Student: The target is the DUF7587 domain-containing protein from Aspergillus: MLNSQGSLVRFRNTQSQRQLFAKLPQLPRQFFRCQHDGSFTSFGPREGFESGGHCDTSLSYWLNRGNILEHIDWDRRPLEPLPFISVFDNEDDVYDLAGHHQDLRRSGIIIAKINTSTLERAFLQINFEDRTVQLPVWTNNECATFISTDALREHLEVPEWIGQRSEWFALDYIPASMIERAVQVVIL

The starting minibinder is: HNRPGRRLATVFPADPEDPRLFAVLLRVNGELHEFLAYYDPETDEVEVVEEGEYAERVREVVRAVLGQ

Predicted starting complex, target first:
């Protein structure tokens, strides 16, 4: 994870830290991802998912309002790879997304199930516009990092209607150890 | 019925201790249905656990994914 050790703040269960999580959803037991051959994120059974974004760039650079909106607004698809990997907290949403990719005639559609049992609460300390923000995240010893879109709305001024309620983002990658299965979608 | 329904499926192992048993998730008319089927790689035969309305479609999906 880019800058994770320099920007990552451990959860110490203080009252102020608990308040930052208070309005956010609980960590789901699994995430689900739908990917296709044209996705900027790559997938391999040994590597897991790796974003197409540059791993040397600061997370503060990517976690600004403009870049976040480019990624999560379905109508504003980015022209270049970003370090965000979309995942969902339920299986129905990824089957709907797979159908959308089918309608667009995209190939190589897969659905993956991602286990979250190793994730723990933490914070990313980032510079957002002219202020420092403690952004609630979930992370593990492999530096996998997940952010809910509710955290983006609450702390980074993302409009309430942008993105899907069930959507989360992994930053940079999802390690293969978290992937319970990844299977090809068959088109009937 | 104002738009065509998406018809998608995935096939994956259902039980790590039974390598012939597969789960089939079938998306029809916005509903996700789950089925079980056996596939025997030596005979290339499919056996659906419960016969019913979708059984033939389940066989076709399993053959398409796991067949020869």
């Amino acid at each position: 994870m880019l800058n994770s050790q320099g920007s990552l703040v451990r959860f110490r269960n203080t009252q102020s830290q608990r308040q930052l999580f208070a309005k956010l959803p609980q960590l789901p037991r699994q995430f689900f991802r739908c990917q296709h051959d044209g996705s900027f994120t790559s997938f391999g059974p040994r590597e897991g998912f790796e974003s197409g974004g540059h791993c040397d760039t600061s997370l503060s650079y990517w976690l600004n309002r403009g870049n976040i909106l480019e990624h999560i607004d379905w109508d504003r698809r980015p022209l270049e790879p970003l370090p965000f990997i979309s995942v969902f907290d339920n299986e129905d949403d990824v089957y709907d997304l797979a159908g959308h990719h089918q309608d667009l005639r995209r190939s190589g559609i897969i659905i993956a199930k991602i286990n979250t049992s190793t994730l723990e609460r933490a914070f990313l300390q980032i510079n957002f516009e002219d202020r420092t923000v403690q952004l609630p995240v979930w992370t593990n010893n492999e530096c996998a990092t997940f952010i809910s879109t509710d955290a983006l709305r609450e702390h980074l001024e993302v409009p309430e209607w942008i993105g899907q309620r069930s959507e989360w983002f992994a930053l940079d990658y999802i390690p293969a150890s978290m992937i319970e299965r990844a299977v090809q979608v068959v088109i009937l | 019925h104002n738009r065509p329904g998406r018809r998608l499926a995935t096939v994956f192992p259902a039980d790590p201790e039974d390598p012939r048993l597969f789960a089939v998730l079938l998306r029809v008319n916005g509903e996700l249905h789950e089925f079980l089927a056996y596939y025997d790689p030596e005979t290339d035969e499919v056996e659906v656990v419960e016969e019913g309305e979708y059984a033939e479609r389940v066989r076709e999906v399993v053959r398409a994914v796991l067949g020869q």

None of these binders has been made or tested, so every structure and binding effect is a prediction.

In the first trial, what happens to binding with R27D and L32Q?

Tutor: It likely goes down, so the start remains our reference, the best design so far. Binder R27 forms salt bridges with target D92 and D96, while binder L32 rests against target E91 and Y95. The variant cannot be placed reliably. Aspartate may repel those acids, and glutamine may weaken the packing.

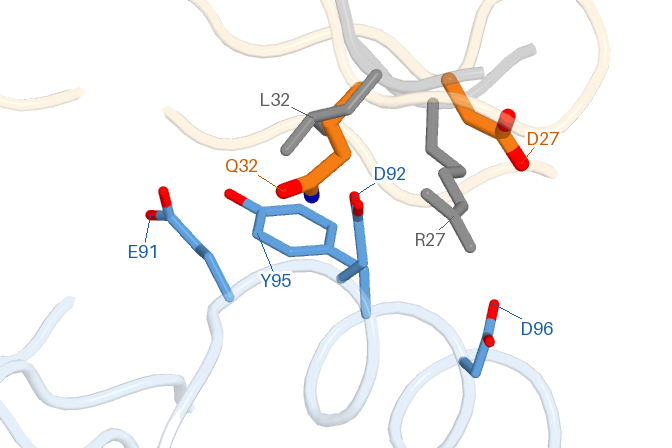
R27D and L32Q overlaid on the reference pose, with old side chains gray, new ones orange, and target E91, D92, Y95 and D96 blue. Dashes in these pictures mark polar contacts in a single prediction; the text counts only contacts that most of the models share.

Student: Explain briefly how R7I, T10M and L32I change binding.

Tutor: They erode predicted binding and leave the pose uncertain. Binder T10, on the first strand, hydrogen-bonds to target Y95 and nestles against V183 and V185. Methionine lacks its hydroxyl, a plausible cost, though the three effects cannot be separated.

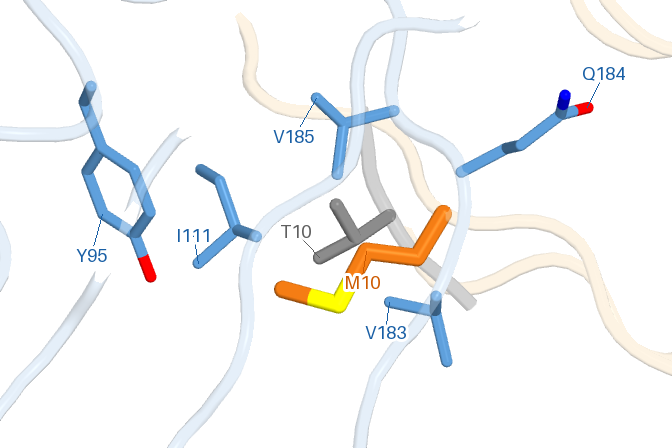
T10M with target Y95, I111, V183, Q184 and V185.

Student: Would the R6F, L8A and A9G variant bind less well than the reference?

Tutor: Yes, it is predicted to, and no dependable complex emerges. Phenylalanine cannot keep binder R6's salt bridge to target D103, and alanine shortens binder L8, which meets target A98, V185 and I187. Glycine may loosen the strand where binder A9 makes a backbone hydrogen bond with target V186.

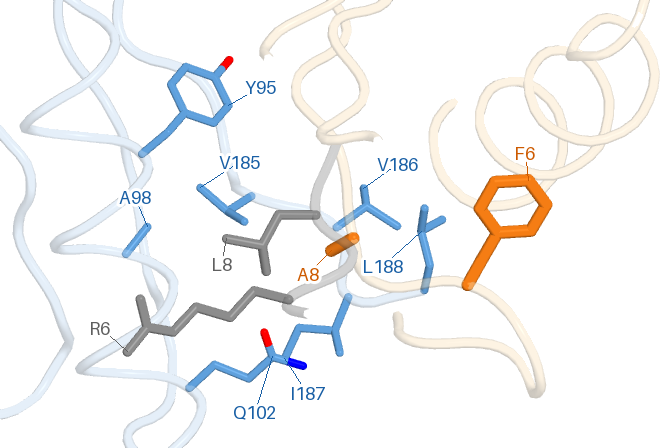
L8A and R6F overlaid on the reference pose, with target A98, Q102, V185 and I187.

Student: What happens with R27Y?

Tutor: Binding likely goes up, making this the reference. This second-strand position gives up its salt bridges, but tyrosine lies against target Y95 and D96 and hydrogen-bonds to D96. A ring with a polar tip seems to suit this patch, perhaps because burying charges against the target carries a cost in lost hydration.

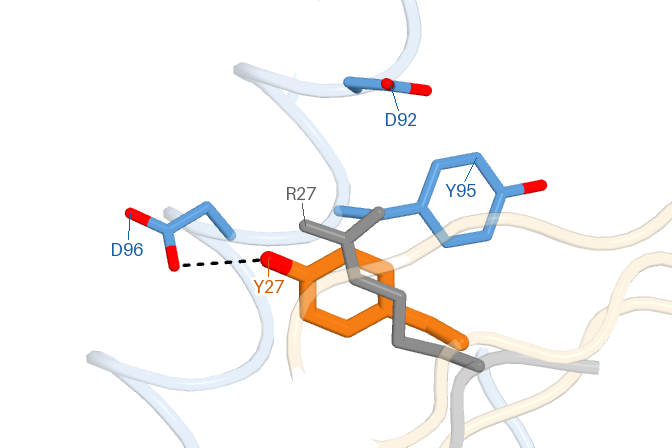
R27Y with target D92, Y95 and D96.

Student: How do R7E and F12L change binding?

Tutor: They sharply erode predicted binding. Binder R7 pairs backbones with target L188, and binder F12 leans on target R181 and V183. Leucine may cover that surface less well than a ring, but without a trustworthy pose, the cause stays open.

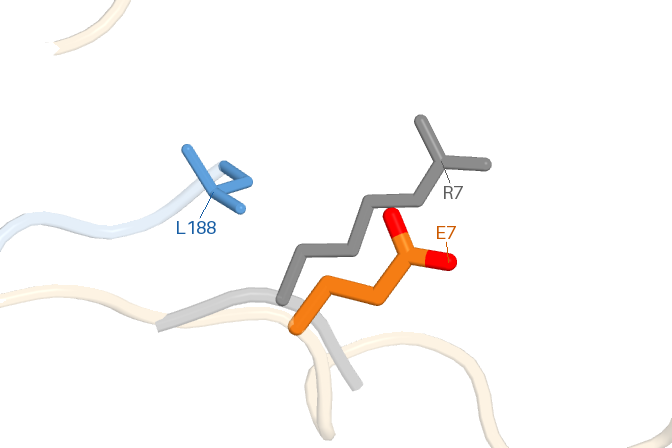
R7E beside target L188.

Student: Would A9V, T10R and L32Y weaken binding?

Tutor: Yes, the predicted loss is large, and the new contacts are unclear. All three enlarge interface side chains, so crowding is plausible. Arginine also puts a long, charged group where binder T10 fits among target Y95, V183 and V185.

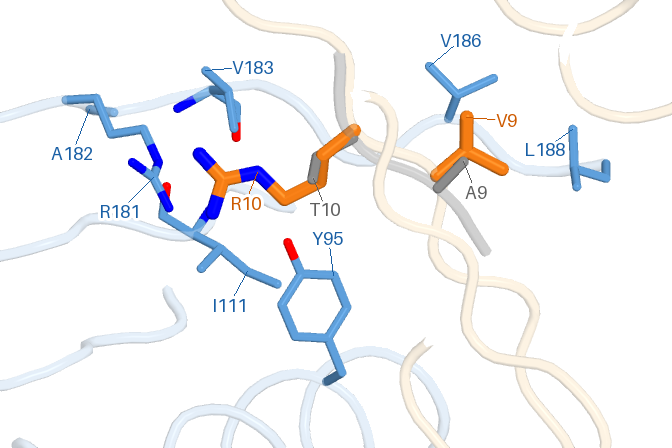
T10R and A9V overlaid on the reference pose, with target Y95, R181, V183, V186 and L188.

Student: What happens with R7W and T10E?

Tutor: Binding likely drops steeply, with no convincing placement of the binder. Tryptophan adds bulk beside target L188, and glutamate brings charge toward target V183 and V185. Each variant replacing binder T10 has fared worse, suggesting threonine suits the site, although it never changes alone.

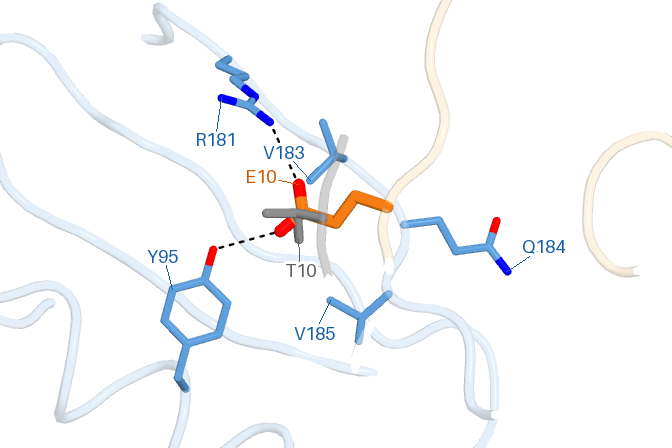
T10E with target Y95, R181, V183, Q184 and V185.

Student: Explain how R7I and R57K affect binding.

Tutor: They greatly boost predicted binding, and both join the reference. Binder I7 keeps the backbone hydrogen bond and packing with target L188. On the binder's helix, K57 now touches L188, whereas R57 had no stable contact. Binder E60 also reaches L188 and binder R6 meets target I187, while binder V65 loses target V186. A snugger enclosure of L188 may explain the gain, which belongs to the pair.

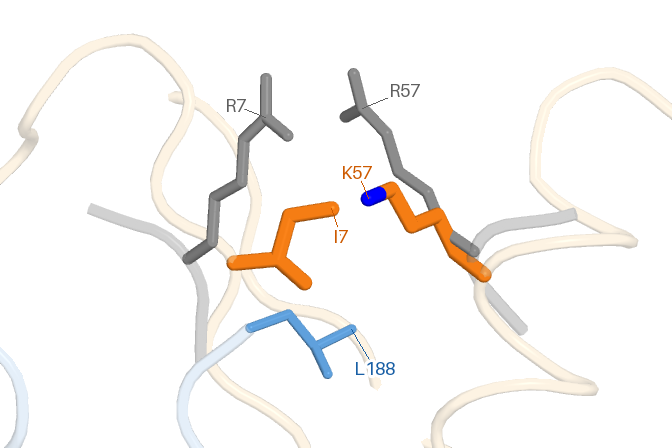
R7I and R57K around target L188.

Student: Would the L25I, V61A and A64L variant bind less well?

Tutor: No, it is expected to bind better, and it becomes the reference. Binder I25 still touches target Y95, and the smaller binder A61 still meets target L188. Binder L64 reaches target V186, where alanine had no lasting contact. Binder A9 and L32 gain contacts with target L188 and D92, respectively, although binder E34 nears the like-charged target E91. Added nonpolar packing may outweigh that repulsion.

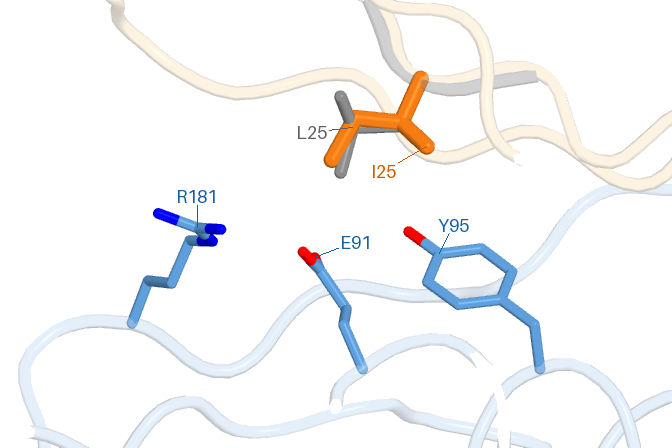
L25I with target E91, Y95 and R181.

Student: What happens with I7L, D44N and V62A?

Tutor: Binding likely goes down. Binder L7 keeps the same contacts with target L188, and the other two positions have no consistent target contact before or after. The contacts do not explain this loss.

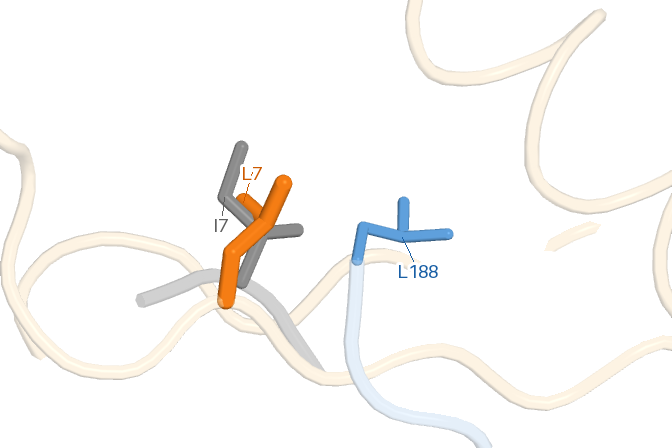
I7L beside target L188.

Student: How does F12E change binding?

Tutor: It erodes predicted binding. Glutamate gains salt bridges to target K113 and R181 and still lies against R181, but loses phenylalanine's contact with target V183. Nonpolar coverage appears to be worth more here than matching charges.

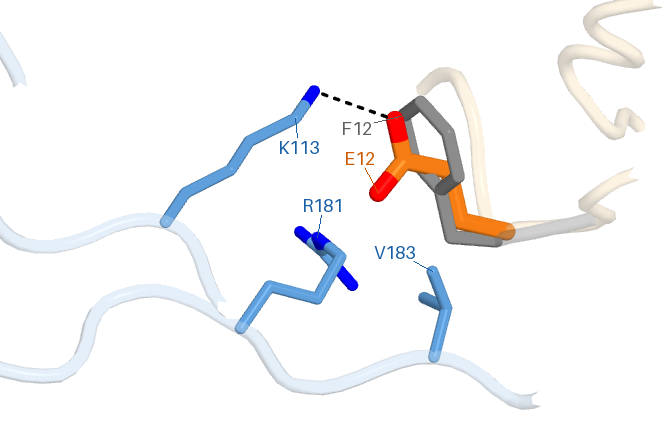
F12E with target K113, R181 and V183.

Student: Would R3N with I7V bind less well than the reference?

Tutor: No, it is predicted to bind about as well, so the reference stays. Asparagine drops the salt bridge between binder loop residue R3 and target D103, while valine preserves the contacts with target L188. That bridge seems dispensable, unless the substitutions offset each other.

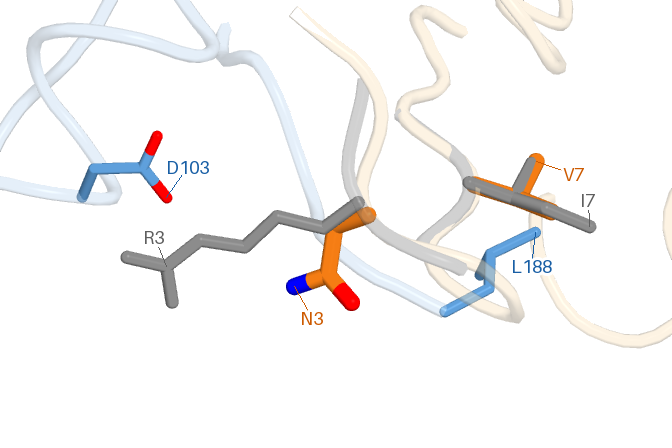
I7V and R3N with target D103 and L188.

Student: What happens with L26Q, L32V and K57L?

Tutor: Binding likely falls a long way, and the pose is unresolved. Binder L26 only grazes target L188, so glutamine might instead disturb the binder's own fold. Valine shortens binder L32, which spans target E91, D92 and Y95, and leucine replaces binder K57 beside target L188. Any of these could contribute.

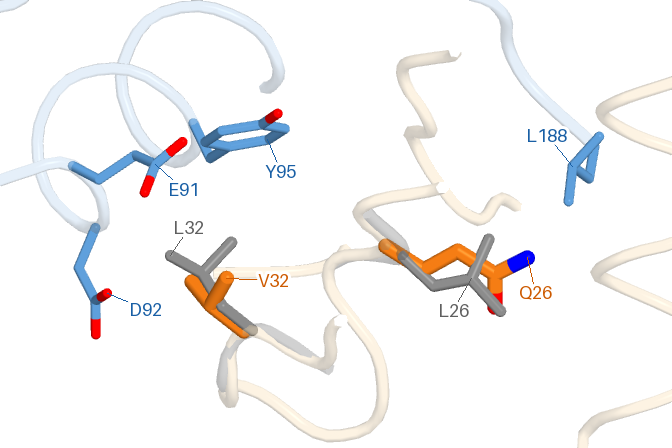
L32V and L26Q overlaid on the reference pose, with target E91, D92, Y95 and L188.

Student: Explain what R3E, I25L and Y27R do to binding.

Tutor: They weaken it in the predictions. Binder E3 loses the bridge to target D103, and binder L25 still meets target Y95. Binder R27 regains salt bridges to target D92 and D96, while binder L32 slips off D92. This fits the earlier preference for tyrosine, without isolating it.

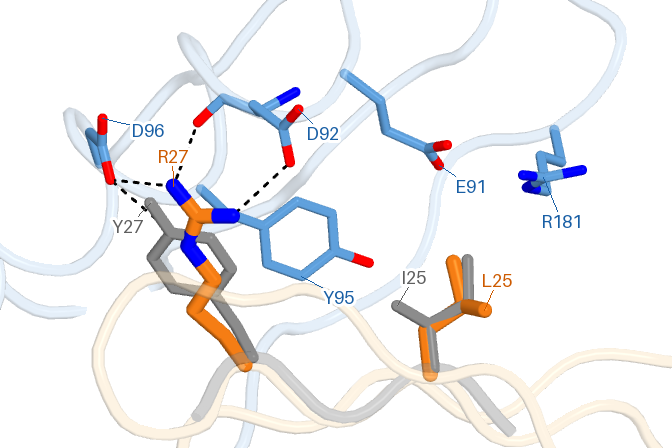
Y27R and I25L with target E91, D92, Y95, D96 and R181.

Student: Would F35Y with V49L bind less well?

Tutor: No, predicted binding is about the same, and neither substitution is kept. These binder positions, in the third strand and a loop, make no persistent target contact in either version.

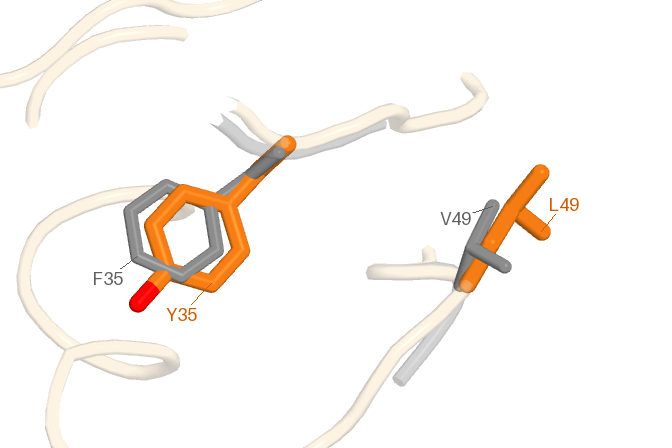
F35Y and V49L, with no target residue near enough to draw.

Student: Which design is best overall?

Tutor: The one carrying R7I, L25I, R27Y, R57K, V61A and A64L. It has a confidently modelled interface and is predicted to bind far better than the start: HNRPGRILATVFPADPEDPRLFAVILYVNGELHEFLAYYDPETDEVEVVEEGEYAEKVREAVRLVLGQ

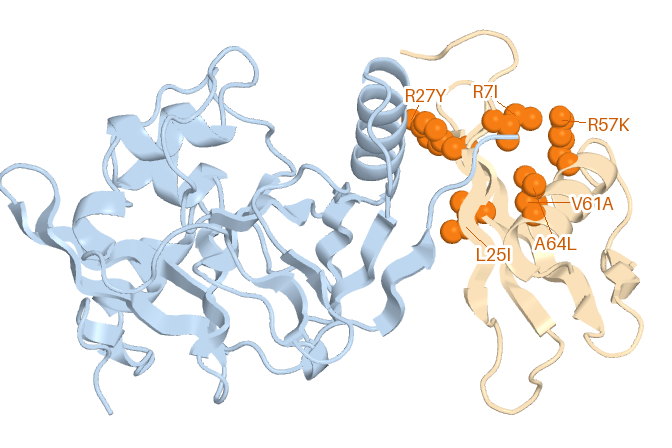
The whole final complex, with the target pale blue, the binder pale orange, and side chains differing from the start as orange spheres.

Student: What does this target want from a binder?

Tutor: The predictions favor backbone pairing from binder positions 7 and 9 to target L188 and V186, surrounded by close packing. On the binder, that means isoleucine or perhaps valine at 7, plus A9, K57, E60 and A61 around target L188, and L64 and V65 against target V186. Binder L8 covers target A98 and V185, while binder R6 pairs with target D103.

Around target Y95, they favor the binder's small, hydroxyl-bearing T10, nonpolar I25 and L32, and aromatic Y27. Single substitutions give the clearest support to Y27 and to binder F12, which covers target R181 and V183.

They argue against trading either ring for salt bridges. More tentatively, since these substitutions come in groups, they disfavor long or charged side chains at binder position 10, an acid at 27, and shrinking L8 or L32.